# Edits to a nanobody directed at CyaY

The target was the iron-sulfur cluster assembly protein CyaY from Buchnera aphidicola subsp. Baizongia pistaciae.

Target sequence: MKKNNSNPLKINEYHTLVNKLFLLIEENIDKNQEKCDIDCELHHNMLIINLNNTNQVIINKQESLKQIWLATKKNGYHFEYINKQWICNRTKKDFWNVLQESCVYQTNKCIQFLKNIY

Starting nanobody, numbered sequentially along the chain: QVQLQESGGGLVQPGGSLRLSCAASGFTFSSNRMSWVRQAPGKGLEVVSDISHDGNTKYYADSVRGRFTISRDNAKNTLYLQMNSLKPEDTAVYYCAKTTLRLRGFKIKYRGPGTQVTVSS

Modelled complex:
């Protein structure tokens, strides 16, 4: 079914939302680094999350599609900004749920991501 | 275990030069961004210079640009800072640091114990 959207996301809004998302991910990782072997590093248009030195979750900007892509060893997810949420177009899951599931599997339930750090 | 050990600090007159070295172990040095960070008496930490893993991209704070040169030797796991035309305001403890790039700049993950640089008549 075609989704009716009379106000599509503008490119400057996309960048603002993605920067906010990346900052929140970085803050969550900082809060968990002392108890979990987790770090992240920005590399061009990608935020690379390193888990226990052997596993990665890669979050990539897809500007031309106004999407965020998340890749793990097993899966890839494409997120669109819908109703103030980043929603996977295949699974309909929220970005934060997918990020949490992807990292929990690889960190033995050590990390907890919060959409609102407060 | 990550170990970073700075050397080459000391007392020098204004206008003089020093070369700092940092021996690194416990991680893959050639895959990691590295920085020199300093702390002047009573001040916070300042990133004075940073170098990419392959040495091709370098950053300098405005206060040291043109006077300091960062370099690395990945075969020897060593980071360097050549400091020329030293000024009294360069007086600080200088730290070698393993850093990561974040959206709002560099984050310091590890640093060594530091080496004192004193620029004074």
């Amino acid at each position: 079914m075609k989704k009716n959207n009379s106000n599509p996301l503008k490119i400057n809004e996309y960048h603002t939302l993605v920067n906010k998302l990346f900052l929140l991910i970085e803050e969550n990782i900082d809060k968990n680094q002392e108890k979990c072997d987790i770090d992240c590093e920005l590399h061009h248009n990608m935020l690379i999350i390193n888990l226990n030195n052997t596993n990665q979750v890669i979050i990539n900007k897809q500007e031309s599609l106004k999407q965020i892509w998340l890749a793990t060893k097993k899966n890839g997810y494409h997120f669109e900004y819908i109703n103030k949420q980043w929603i996977c177009n295949r699974t309909k899951k929220d970005f934060w749920n997918v990020l949490q599931e992807s990292c929990v599997y690889q960190t033995n339930k050590c990390i907890q991501f919060l959409k609102n750090i407060y | 275990q990550v170990q970073l050990q700075e050397s080459g600090g000391g007392l020098v007159q204004p206008g003089g030069s020093l070369r700092l070295s940092c021996a690194a172990s416990g991680f893959t040095f050639s895959s990691n961004r590295m920085s020199w960070v300093r702390q002047a008496p009573g001040k916070g930490l300042e990133v004075v210079s940073d170098i990419s893993h392959d040495g091709n991209t370098k950053y300098y704070a405005d206060s040291v640009r043109g006077r300091f040169t960062i370099s690395r030797d990945n075969a020897k796991n060593t980071l360097y800072l050549q400091m020329n035309s030293l000024k009294p305001e360069d007086t600080a403890v200088y730290y070698c640091a393993k850093t990561t790039l974040r959206l709002r700049g560099f984050k310091i993950k590890y640093r060594g114990p530091g080496t004192q640089v004193t620029v004074s008549s």

All structures and effects on binding described here were computed, and none was measured experimentally.

(1) Arg102→His + Leu103→Arg + Lys107→Asn, all in CDR3, was predicted to bind far more weakly than the starting design, which remained the reference. Originally, binder Arg102 formed salt bridges with target Asp30 and Asp39, Leu103 lay against target Asn19 and Leu23, and Lys107 paired with target Asp30. The variant could not be placed reliably. Losing the charge pairs and nonpolar packing probably mattered, but the edits' effects could not be separated.

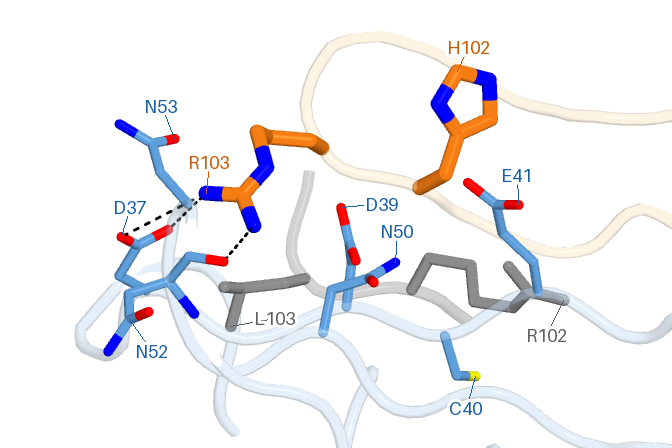
Arg102→His and Leu103→Arg (old side chains gray, new orange), with the old binder overlaid on the new pose and target residues including Asp39, Cys40 and Glu41 in blue. Each close-up shows one of several predicted models, with close polar atoms joined by dashes; only those that persist from model to model count as bonds in the text.

(2) Arg102→His + Leu103→Phe + Lys107→Tyr also bound far more weakly in the prediction and was dropped. Position 103 stayed hydrophobic this time, yet no dependable binding mode emerged. Both variants lacked binder Arg102 and Lys107, suggesting that the target's acidic patch needed at least one of these long, positive side chains.

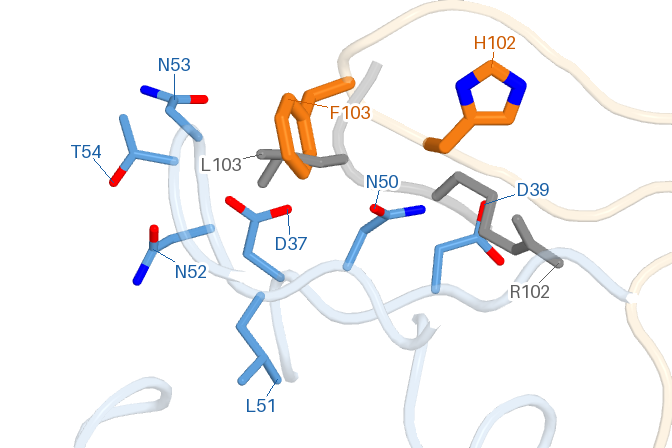
Leu103→Phe and Arg102→His near target Asp37, Asp39 and Asn50 to Thr54, with the old binder overlaid on the new pose.

(3) Thr100→Ser + Leu101→Lys + Arg104→His, again in CDR3, was predicted to bind more tightly and became the reference. Binder Thr100 had only grazed target Asp39, Cys40 and Glu41, whereas serine hydrogen-bonded to Asp39. Lys101 kept the main-chain hydrogen bond to target Leu42, and His104 still rested on target Leu23. The serine bond was the clearest change, although this variant alone could not assign credit.

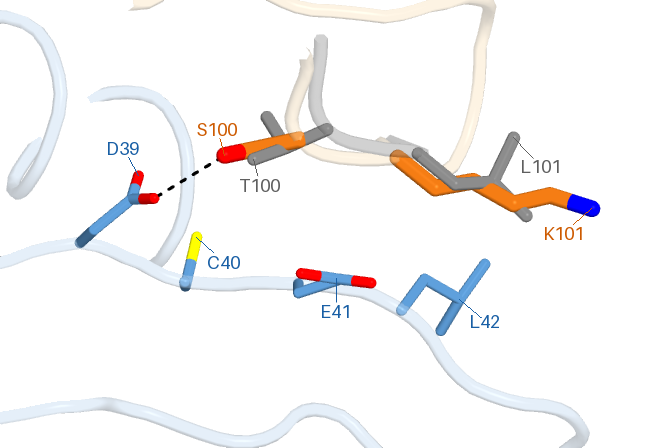
Leu101→Lys and Thr100→Ser beside target Asp39 to Leu42.

(4) Ser100→Val + Lys101→Pro + Lys107→Arg left predicted binding about the same and was not kept. Valine exchanged the hydrogen bond to target Asp39 for packing against Glu41, proline met target Glu41 and His43, and arginine bridged both target Asp30 and Asp39. A salt bridge from binder Arg33 in CDR1 to target Glu41 disappeared, so gains and losses may have cancelled.

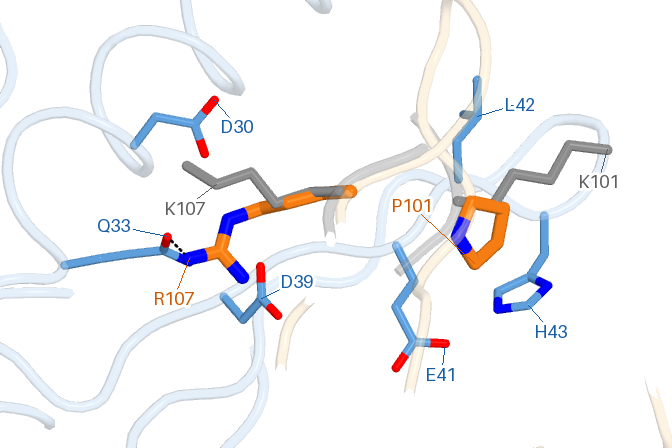
Lys107→Arg and Lys101→Pro with target Asp30, Gln33, Asp39 and Glu41 to His43.

(5) With Lys101→Arg, modelled binding was essentially unchanged, and the reference stood. Arginine retained the main-chain bond to target Leu42 and also packed against that residue. Binder Lys98 gained a salt bridge to target Glu41, while binder Lys107 lost its packing against target Asp30. A contact made through the backbone would plausibly tolerate such an exchange.

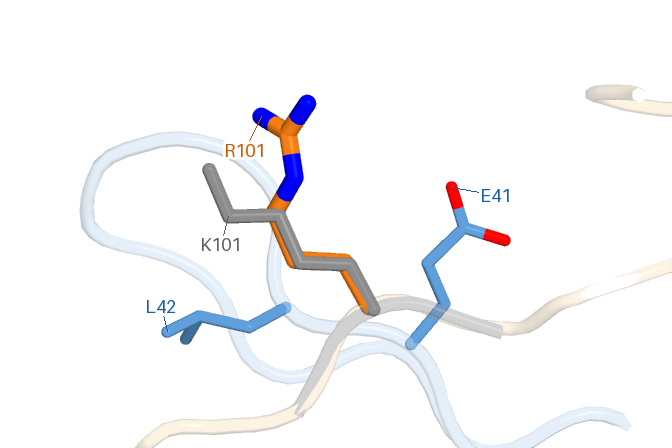
Lys101→Arg beside target Glu41 and Leu42.

(6) His104→Phe was predicted to bind about as tightly as the reference and was set aside. Either ring lay against Leu23 in the target helix, so greater hydrophobicity brought no evident benefit. Binder Arg33 again lost its bridge to target Glu41.

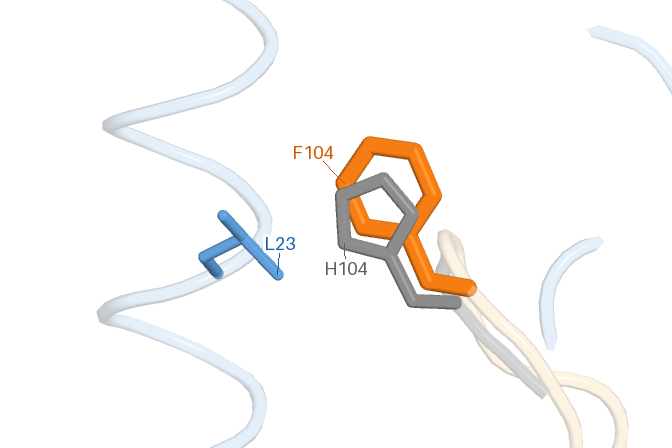
His104→Phe beside target Leu23.

(7) Lys109→Asn, in CDR3, was predicted to bind slightly more tightly and was carried forward. The lysine had paired with target Asp39 in the starting design but had no persistent contact in the reference. Asparagine hydrogen-bonded to Asp39, and its short amide may have been better placed than the flexible lysine.

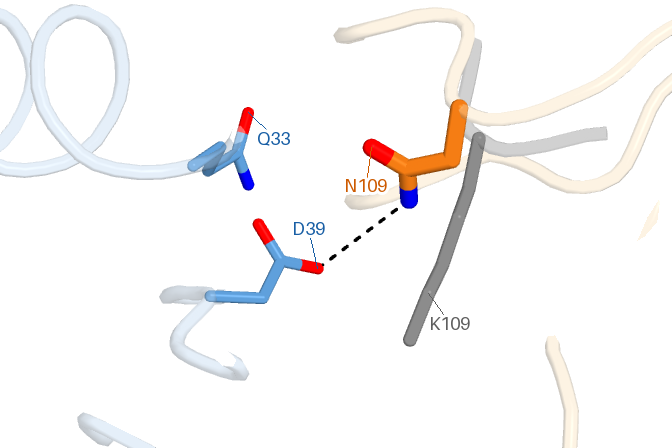
Lys109→Asn with target Gln33 and Asp39.

(8) His53→Pro, in CDR2, made no appreciable difference to computed binding and was not adopted. Neither residue engaged the target consistently, which probably explained why even a backbone-restricting proline was tolerated.

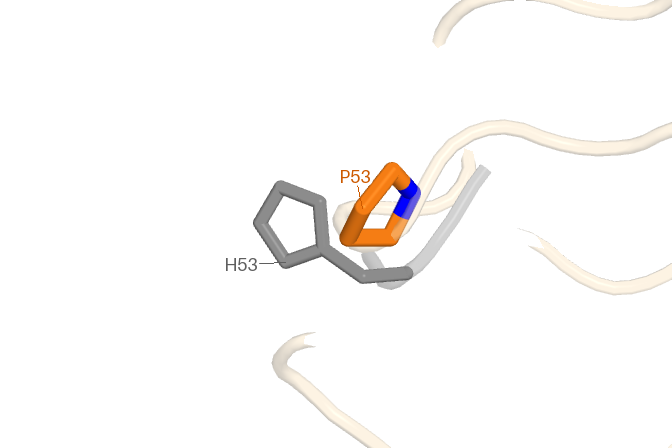
His53→Pro, with no target residue near enough to show.

(9) Asn56→Ser + His104→Arg + Asn109→Lys roughly matched the reference in predicted affinity and did not replace it. Binder position 56, in CDR2, made no lasting contact, and Arg104 packed against target Leu23 as histidine had. Lys109 only brushed target Asp39, and binder Lys107 lost its hydrogen bond to target Gln33. A new salt bridge from binder Lys98 to target Glu41 may have compensated.

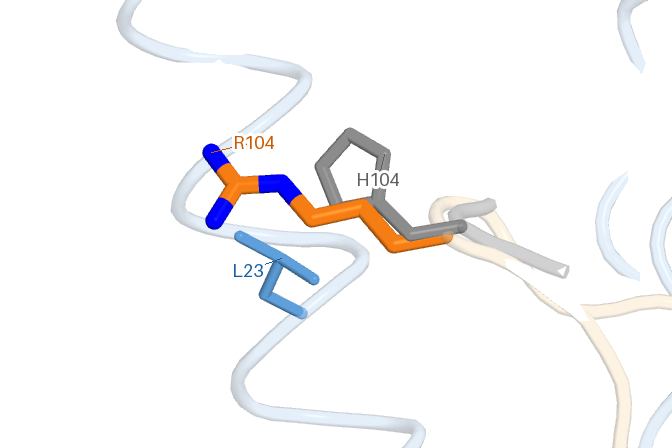
His104→Arg beside target Leu23.

(10) Thr28→Ala, in CDR1, was neutral for predicted binding and was not retained. Neither side chain had a stable partner on the target. The hydrogen bond from binder Asn109 to target Asp39 vanished without evident cost, suggesting that its contribution was small.

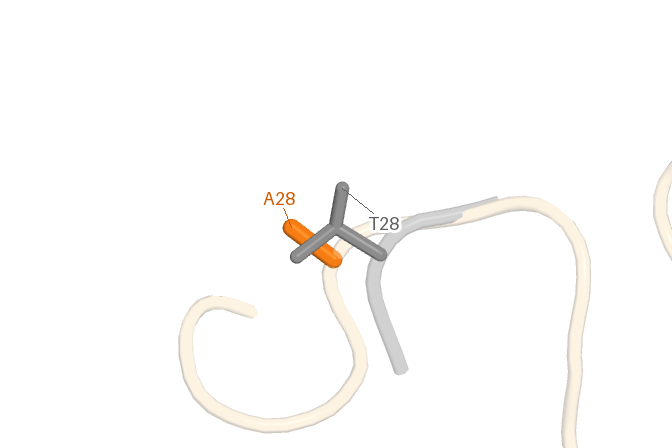
Thr28→Ala, with no target residue within drawing range.

(11) Lys101→Pro alone gave about the same modelled affinity, leaving the reference in place. Proline added packing against target Glu41 and His43 and preserved the main-chain bond to Leu42, presumably through its carbonyl, since proline has no amide hydrogen. Binder Lys98 replaced Arg33 as the salt-bridge partner of target Glu41. Binder Leu103 and His104 both left target Leu23, with Leu103 meeting target Leu42 instead, so the contacts shifted without net gain.

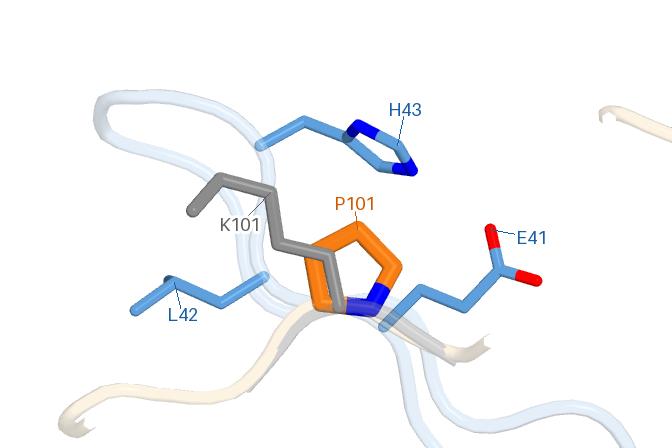
Lys101→Pro beside target Glu41, Leu42 and His43.

(12) Ser100→Val alone was predicted to bind much like the reference and was not taken further. Lacking a hydroxyl, valine gave up the bond to target Asp39 and leaned on Glu41. Binder Lys107 gained a salt bridge to target Asp39, while binder Arg33 lost its bridge to target Glu41. The new contacts apparently offset those lost.

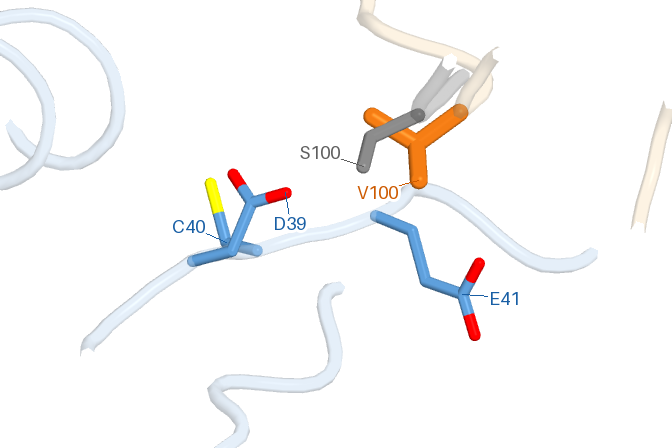
Ser100→Val beside target Asp39, Cys40 and Glu41.

(13) Thr99→Ser, in CDR3, gave a variant predicted to bind more tightly, which became the reference. Threonine had made no regular target contact, and serine only skimmed target Glu41, so the contacts did not explain the gain. Removing a methyl group might have helped the loop settle.

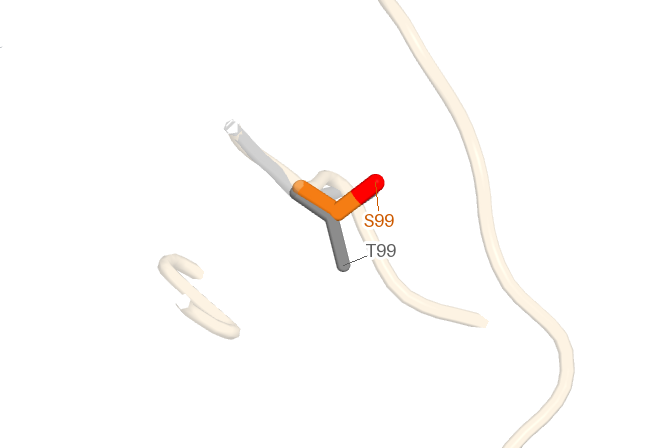
Thr99→Ser, with no target residue close enough to draw.

(14) Asn56→Ser, now on its own, left computed binding effectively unaltered and was discarded. As in variant 9, neither residue at this CDR2 position held a contact with the target.

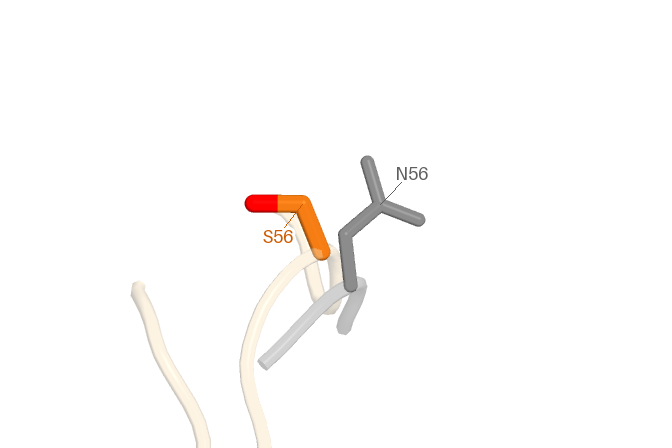
Asn56→Ser, with no target residue near enough to appear.

(15) Leu103→Ser was predicted to bind slightly more weakly and was rejected. Serine kept the contact with target Leu23 and the bond from its backbone to target Glu26, and added another hydrogen bond to Glu26, but lost the packing against target Asn19. Binder Lys101 gained a backbone bond to target Glu41, whereas binder Lys107 lost its salt bridge to target Asp30. The extra hydrogen bonds seemingly did not repay the lost packing and charge pairing.

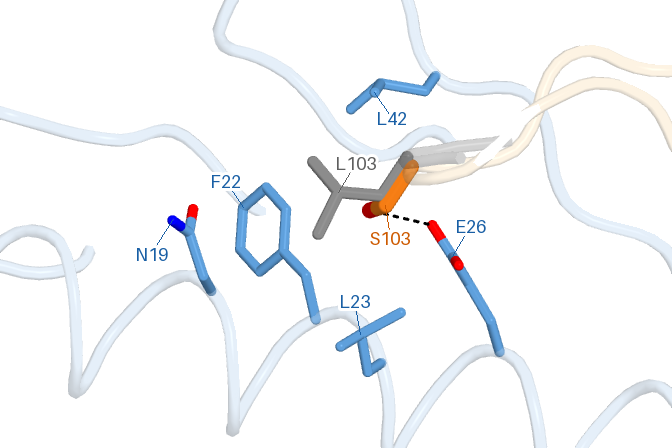
Leu103→Ser among target Asn19, Phe22, Leu23, Glu26 and Leu42.

(16) The reversion Ser100→Thr bound more weakly in the model, so serine was kept. Threonine made only glancing contact with target Asp39 and Cys40, and binder positions 100 and 109 both lost their hydrogen bonds to Asp39. This supported a role for serine in variant 3. Branching alone was an unlikely cause, because valine had been tolerated in an earlier reference; threonine may instead have lacked valine's compensating contacts.

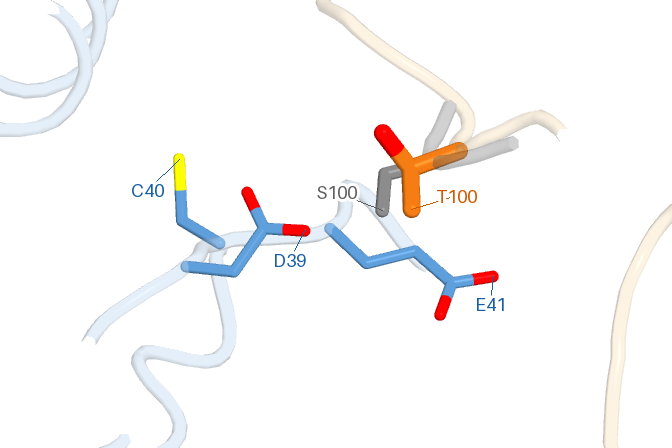
Ser100→Thr beside target Asp39, Cys40 and Glu41.

(17) Lys101→Tyr produced no clear change in predicted binding and was not kept. Tyrosine retained the main-chain bond to target Leu42 and the packing against Glu41, adding a backbone bond to Glu41 but no longer packing against Leu42. Binder Ser100 and Asn109 lost their bonds to target Asp39. New hydrogen bonds from binder Thr28 to target Asp37, and from binder Ser30 to target Asn53, may have balanced this.

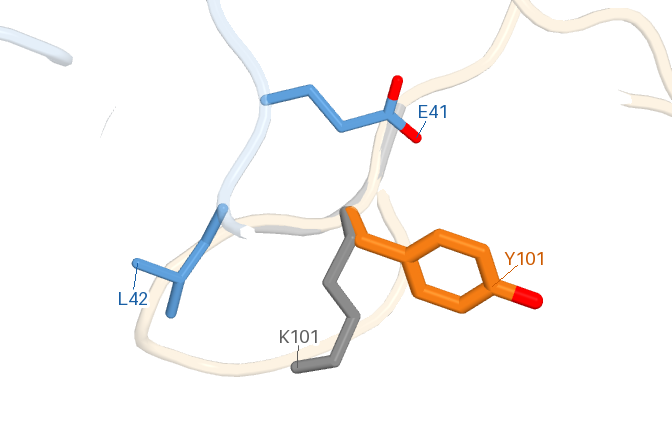
Lys101→Tyr beside target Glu41 and Leu42.

The best design overall was variant 13, carrying Thr99→Ser + Thr100→Ser + Leu101→Lys + Arg104→His + Lys109→Asn. It was predicted to bind far more tightly than the starting nanobody, and its interface was modelled with moderate confidence.

Final sequence: QVQLQESGGGLVQPGGSLRLSCAASGFTFSSNRMSWVRQAPGKGLEVVSDISHDGNTKYYADSVRGRFTISRDNAKNTLYLQMNSLKPEDTAVYYCAKSSKRLHGFKINYRGPGTQVTVSS

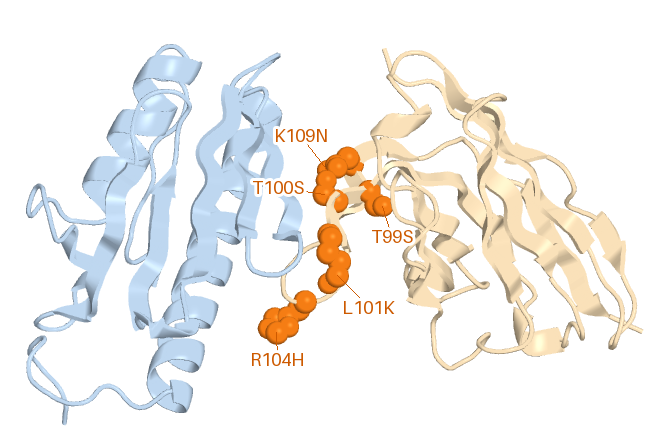
The final complex, with the target pale blue, the binder pale orange and side chains that differ from the start as orange spheres.

The predictions favored a CDR3 that spanned the target's helix and its acidic Asp39 to Leu42 strand. Binder Arg102 appeared central, bridging target Asp30 and Asp39, packing against Glu26 and Cys40, and hydrogen-bonding to the Cys40 backbone. Binder position 107 suited a long, positive side chain facing target Asp30 and Gln33. Against the helix, leucine was slightly preferred to serine at binder position 103, while histidine, arginine and phenylalanine at 104 all covered target Leu23.

Along the strand, the predictions favored small polar binder residues: serine at 99 and 100 and, by a slight margin, asparagine at 109, the last two bonding to target Asp39. Binder position 101 held target Leu42 through its backbone and accepted varied side chains, and the bridge from binder Arg33 to target Glu41 appeared dispensable. The predictions disfavored threonine at 99 or 100 and, most strongly, replacing Arg102, Leu103 and Lys107 together. Edits at binder positions 28, 53 and 56 offered no predicted gain.